# A helical minibinder against a CopZ zinc binding domain-containing protein

A binder for this site must settle on a mostly helical surface where acidic and basic side chains lie among threonines, alanines and a methionine. Covering such a surface strips water from its polar groups, a cost that pairing and packing have to repay. The target is a bacterial CopZ zinc binding domain-containing protein, possibly just one domain of it. All complex structures here are computed, and the effects on binding are inferred from those models rather than measured.

Target sequence: MSDCCAPTTGTDCCTTPVDEGTASPVCASCGQKGKTVQRITPEHLLKQDAATRLQETTYRFCATPTCHVVYFSIETDQYFHKTDMKVRVGLKETEHPVPICYCFDYTVRDVEKEIDTTGATTIPDRIRAEIKADTCRCEVENPQGSCCLGNVSQAVKQAMAEAETMAQI

Starting binder: QNIAAEILKNGLKYSENMSVEQTERYIAYFRRVLAQFQQQLAAVEDKDSPEAERLRRLIDRAEFVIELLIEKLKEKIAQEQQQQQ

Backbone model:
């Protein structure tokens, strides 16, 4: 029936209290920890040829802005890069457009334009309303596999701070 | 008046009554702002530092404000030409 560990010879005992994944879950390219994403995220957002290479393993998102790796698995030694993605990974882009909300196609420039033309932005409130209405699936649409409001909030804070800095000169 | 403060407090929308001349003054002001940030970036020794990144963001933002003002300027010039016909 089930095979327990073979009777031990002393060095290969089946008592495996050893932490599974004893290797740190870091991106081999930049050394930073990755965040686990649901499989549906890379399945949806990788280009077709890259998506066929997905295996039955845990994938992590590399959040390092300067790193070209987007998804990786230590267990299968797999690395998917920005060039494997159907969409731009806004966290990793310095050239416009820089996406911050994928469901509704908001970019950093959209936030900046509203602030620069009206002194404020309603983009966060509009996104919150859509999330409450359950009209977007961030785990499918966002390369990070999570809600976009964090990125949107950060983009607003950054855009306001930049405007204040320019006003002081 | 502090031109930058007026624009950023009220947004470019609130400047719909700006003359061609006023719009050109705002463009000139933000070009000076841009030049100051470019000079500061050139003086930063470590181009990968947080300061260099901050300055690159400010340069990008100043360029965008100038772009928006230039679009506004083109609209105002077109309106004046249309009204003179």
């Amino acid at each position: 029936m089930s095979d327990c560990c073979a009777p031990t010879t002393g060095t290969d005992c089946c008592t495996t209290p050893v932490d599974e994944g004893t290797a740190s879950p870091v991106c081999a390219s930049c050394g930073q920890k990755g965040k686990t994403v649901q499989r549906i995220t890379p399945e949806h957002l990788l280009k077709q040829d890259a998506a066929t290479r997905l295996q039955e393993t845990t994938y992590r998102f590399c959040a390092t802005p300067t790193c070209h790796v987007v998804y990786f698995s230590i267990e299968t030694d797999q690395y998917f890069h920005k060039t494997d993605m159907k969409v731009r990974v806004g966290l990793k882009e310095t050239e416009h457009p820089v996406p911050i909300c994928y469901c509704f196609d908001y970019t950093v420039r959209d936030v900046e334009k509203e602030i620069d033309t009206t002194g404020a932005t309603t983009i966060p409130d509009r996104i919150r309303a859509e999330i409450k209405a359950d009209t977007c699936r961030c785990e499918v649409e966002n390369p990070q596999g999570s809600c976009c409001l964090g990125n949107v909030s950060q983009a607003v804070k950054q855009a306001m701070a930049e405007a204040e800095t320019m006003a002081q000169i | 008046q502090n031109i930058a403060a007026e624009i950023l407090k009220n947004g470019l929308k609130y400047s719909e009554n700006m003359s061609v001349e006023q719009t050109e003054r705002y463009i000139a002001y933000f070009r000076r702002v841009l030049a100051q940030f470019q000079q500061q970036l050139a003086a930063v020794e470590d181009k990968d530092s947080p300061e260099a990144e901050r300055l690159r963001r400010l340069i990008d933002r100043a360029e965008f404000v100038i772009e928006l003002l230039i679009e506004k300027l083109k609209e105002k010039i077109a309106q004046e030409q249309q009204q003179q016909q």

The binder has 85 residues, so every higher number below belongs to the target. Each variant is compared with the parent, the best design up to that point.

## Helix 2

Y14H is predicted to be harmless. Neither tyrosine nor histidine makes steady contact with the target from this position in binder helix 2, which probably explains why the smaller, more polar ring matters so little. The starting design remains the parent.

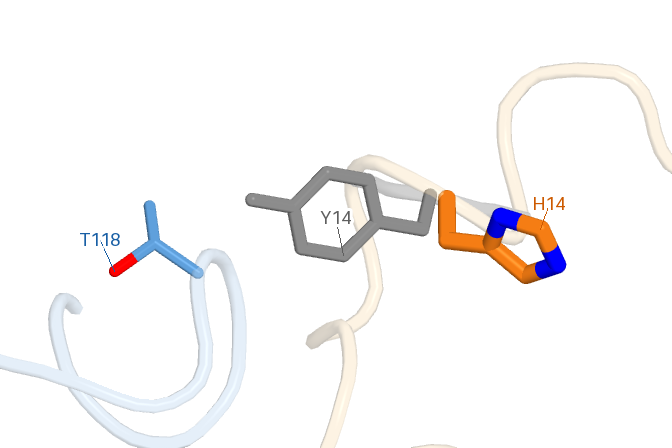
Y14H near target T118, with the old side chain in gray, the new one in orange and target residues in blue, as in all close-ups. Dashes in these pictures mark polar contacts in a single prediction; some don't hold up in repeat predictions, and the text doesn't count them.

K13N is predicted to strengthen binding. The lysine forms a backbone-to-backbone hydrogen bond with target T117, and the asparagine keeps that bond while also packing against the threonine. A short, neutral amide may fit this small polar neighbor better than a long, charged chain does. Elsewhere, binder R61 loses its packing against target E162. K13N is carried forward in the new parent.

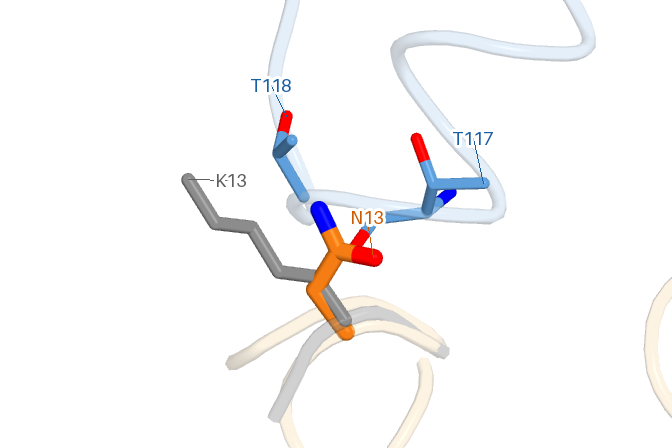
K13N beside target T117 and T118.

## Hydrophobic positions across the binding face

With F64L, predicted affinity is essentially unchanged. In helix 4, both phenylalanine and leucine lie against target R109, E112 and K113, whose side chains offer nonpolar stems beneath their charged tips. Binder R61 regains its packing on E162. An aromatic ring appears unnecessary here, but the mutation is not adopted.

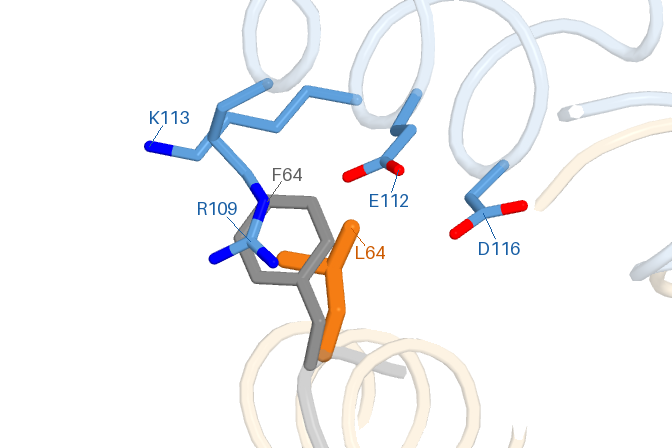
F64L against target R109, E112, K113 and D116.

Together, L8F, L58F and F64K are predicted to destabilize the complex severely. The binder adopts a different pose. Position 8 in helix 1 leaves target A163, E164 and A167 for M166 and I169, while position 58 in helix 4 adds M166 and I169 to its contacts with E162 and T165. K64 has no steady contact where phenylalanine covered R109, E112 and K113. Charge repulsion from R109 and K113 could contribute, as could crowding by the new rings, but the effects cannot be separated.

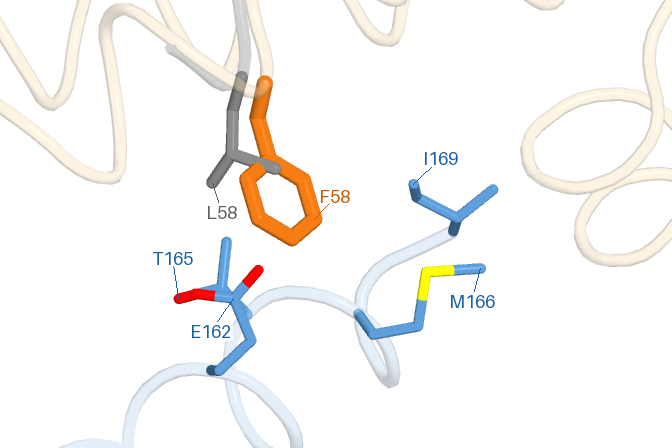
L58F with target E162, T165, M166 and I169, with the old binder laid onto the new pose.

F37Y leaves predicted binding about where it was. The helix 3 ring shifts from target T165 and M166 to M166 and I169. Trading one neighbor for another seems to offer no net gain, and the parent keeps phenylalanine.

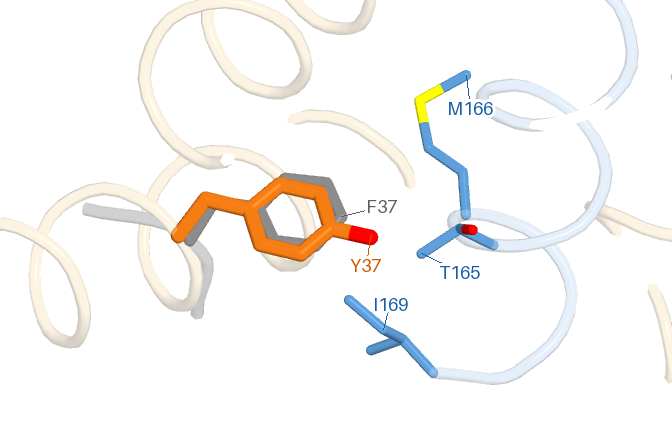
F37Y near target T165, M166 and I169.

The combination of L12V, Q36K and F37Y is also predicted to be harmless. V12 retains the backbone hydrogen bond to target D116, but loses leucine's packing on that residue and the backbone bond to T117. K36 touches I169 as glutamine did, Y37 shifts as before, and binder L68 gains contact with D116. Gains and losses may cancel, and none of these mutations is kept.

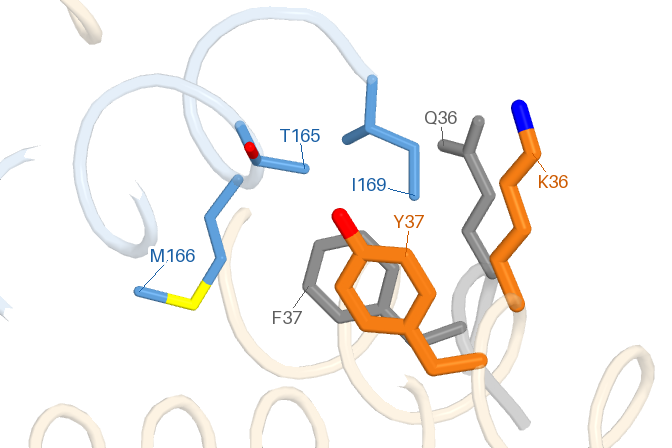
F37Y and Q36K near target T165, M166 and I169.

## The charged stretch of helix 4

D60T, R61K and A62V in combination are predicted to weaken binding drastically. The variant cannot be placed reliably on the target, so only the parent's contacts are informative. There, D60 hydrogen-bonds to target H96 and forms a salt bridge with R109, despite lying near the like-charged E112. R61 forms salt bridges with D116 and E162, hydrogen-bonds to the backbone of A159, and packs on E112, A159 and M166. A62 only grazes M166.

Threonine removes the negative charge, and lysine lacks the broad guanidinium group that lets arginine engage several partners at once. Disruption of this network is a plausible cause, although added bulk at position 62 may share the blame.

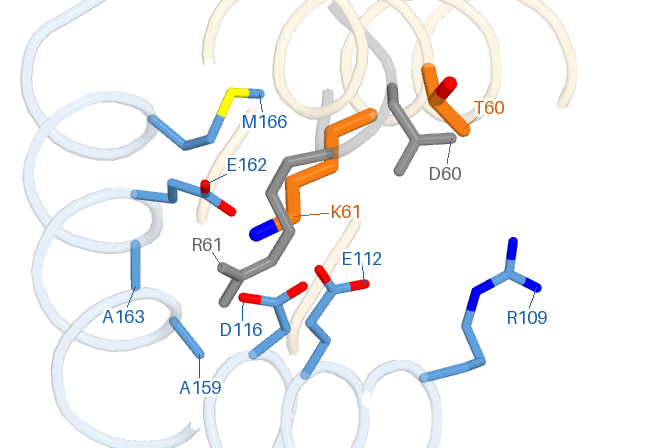
R61K and D60T with target R109, E112, D116, A159, E162, A163 and M166.

E53I has no appreciable effect on predicted affinity. The glutamate only brushes T94 in a target loop, and isoleucine makes no lasting contact.

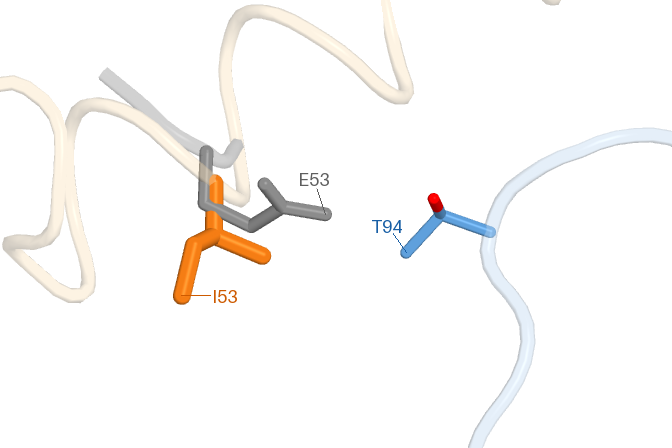
E53I near target T94.

E53H is likewise predicted to be neutral. Histidine also fails to engage the target steadily. Acidic, aliphatic and imidazole side chains thus fare alike, suggesting that position 53 contributes little. The parent still differs from the start only by K13N.

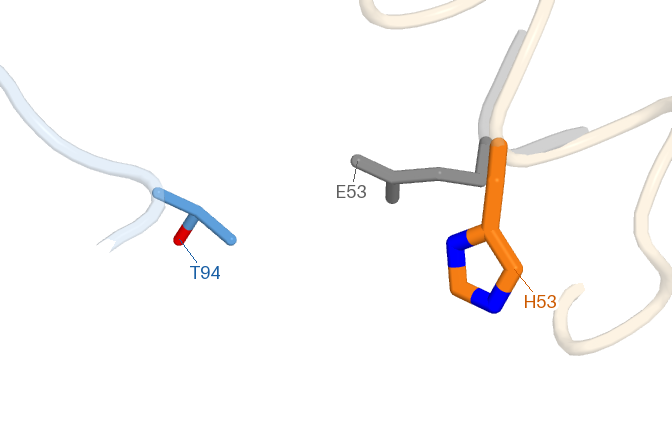
E53H near target T94.

## Around the rim of the interface

Predicted affinity decreases with K9I, N13Y and R57H. K9 in helix 1 scarcely reaches target G119, and I9 has no steady partner. Y13 still packs on T117 but lacks the backbone hydrogen bond made by both lysine and asparagine. In helix 4, R57 gives up its salt bridge to E162, and the shorter, mostly uncharged histidine only skims Q158 and E162. Binder Y29 gains a hydrogen bond to the backbone of A167, while L8 loses contact with A163. The lost polar interactions may explain the decline, but no mutation is tested alone.

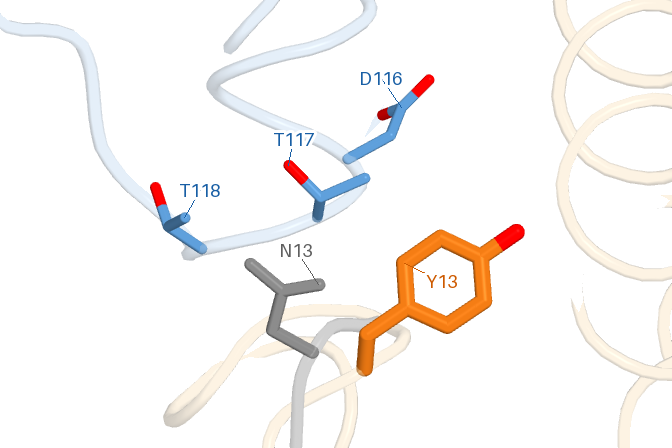
N13Y beside target D116, T117 and T118.

Y29W is predicted to neither stabilize nor destabilize the complex noticeably. In the parent, this helix 3 tyrosine hydrogen-bonds to the backbone of target M166, whereas tryptophan makes no steady contact. The bond therefore appears dispensable, perhaps because water can replace it. Y29 is retained.

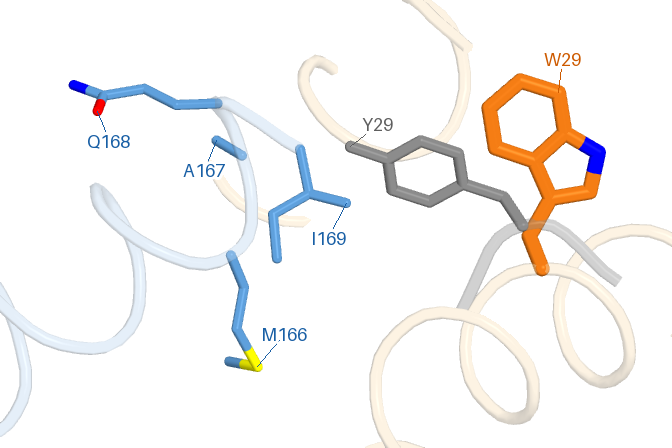
Y29W near target M166, A167, Q168 and I169.

## Packing around target D116 and M166

L12V, F64L and V65L together are predicted to stabilize the complex. V12 loses leucine's packing on target D116 but here keeps the backbone hydrogen bonds to both D116 and T117. L64 covers R109, E112 and K113 as phenylalanine did, and L65, like valine, rests on D116. Elsewhere in helix 4, R57 and R61 gain packing on E162, and L68 on D116.

Since F64L alone and an earlier combination containing L12V were neutral, the benefit may come from V65L or from a joint fit that seats helix 4 more closely. All three mutations enter the new parent.

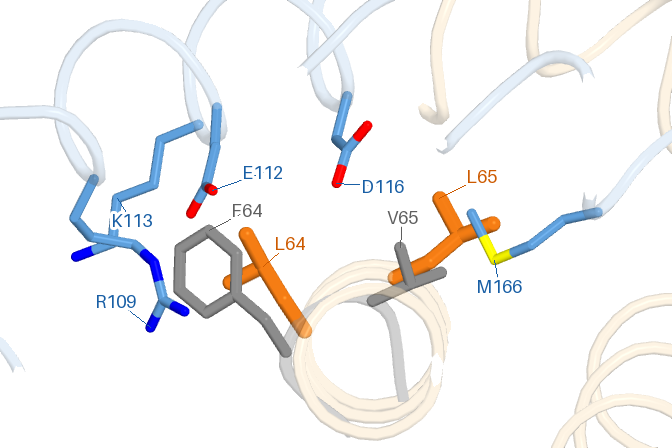
F64L and V65L with target R109, E112, K113, D116 and M166.

The set L8F, R57V and R61S is predicted to be very harmful. No dependable binding pose emerges. In the parent, L8 packs on target A163, R57 contacts Q158 and pairs with E162, and R61 links D116, E162 and the A159 backbone. Valine and serine have neither the charge nor the reach to replace these arginines. That loss is a likely cause, but L8F also appeared in an earlier strongly unfavorable variant and may contribute.

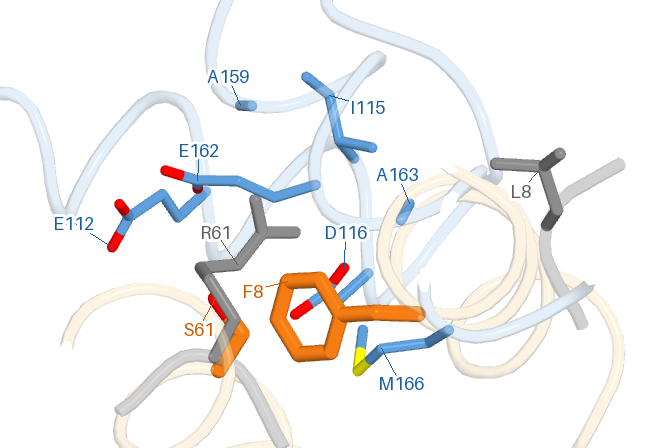
R61S and L8F with target E112, I115, D116, A159, E162, A163 and M166, with the variant laid onto the earlier design's pose.

The reversion L64F is predicted to weaken binding. Both residues touch target R109, E112 and K113, so the contacts do not explain the difference. Leucine is favored alongside V12 and L65, although the two were equivalent alongside L12 and V65. The preference at position 64 thus seems to depend on the surrounding binder residues, and L64 stays.

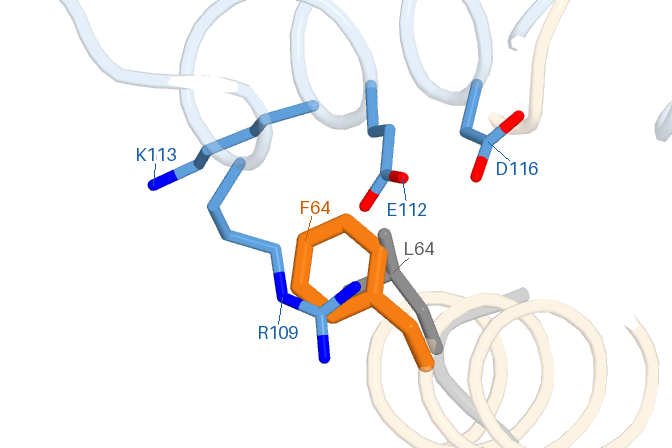
L64F against target R109, E112, K113 and D116.

With A5V, L65F and L68Y, predicted affinity decreases sharply. A5 in helix 1 is in marginal contact with target A167, and V5 has no steady contact. F65 extends from D116 to T117, while Y68 moves from D116 onto T117. Binder V12 loses its backbone bond to T117, N13 its packing there, and R57 its packing on E162. Y29 gains hydrogen bonds to the M166 and A167 backbone and binder F30 reaches M166, apparently without compensating. The new rings may crowd helix 2 away from T117, though their effect is not isolated from that of A5V.

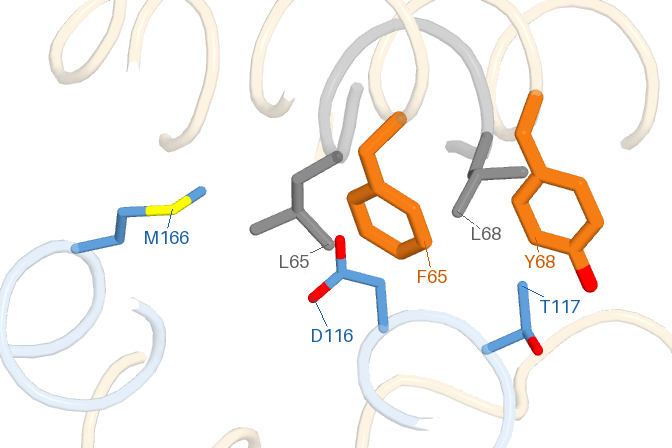
L65F and L68Y near target D116, T117 and M166.

## The resulting design

The best design carries L12V, K13N, F64L and V65L. It is predicted to bind more strongly than the starting binder, and its interface is modelled with confidence.

Final binder: QNIAAEILKNGVNYSENMSVEQTERYIAYFRRVLAQFQQQLAAVEDKDSPEAERLRRLIDRAELLIELLIEKLKEKIAQEQQQQQ

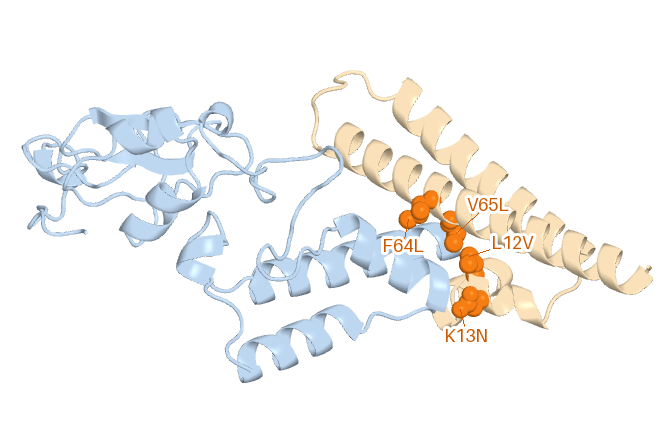
The final complex, with the target in pale blue, the binder in pale orange and side chains that differ from the start as orange spheres.

## What this target wants from a binder

The predictions favor complementary charges on helix 4: arginine at 61 between target D116 and E162, arginine at 57 beside E162, and aspartate at 60 facing H96 and R109. These residues were only changed in combinations, so their individual weights are uncertain.

Around them, the models favor leucines at 64, over the stems of target R109, E112 and K113, and at 65 and 68, against D116. Helix 2 fares best with backbone hydrogen bonds from positions 12 and 13 to D116 and T117, with asparagine at 13. Binder L8, V33, F37 and L58 supply nonpolar cover along the target stretch from E162 to I169.

The substitutions tried at binder positions 14, 29, 37 and 53 make little predicted difference. The predictions argue against combinations that dismantle the charged network, put lysine at 64, or introduce aromatic rings at 8, 13, 58, 65 or 68, and against phenylalanine at 64 once V12 and L65 are present.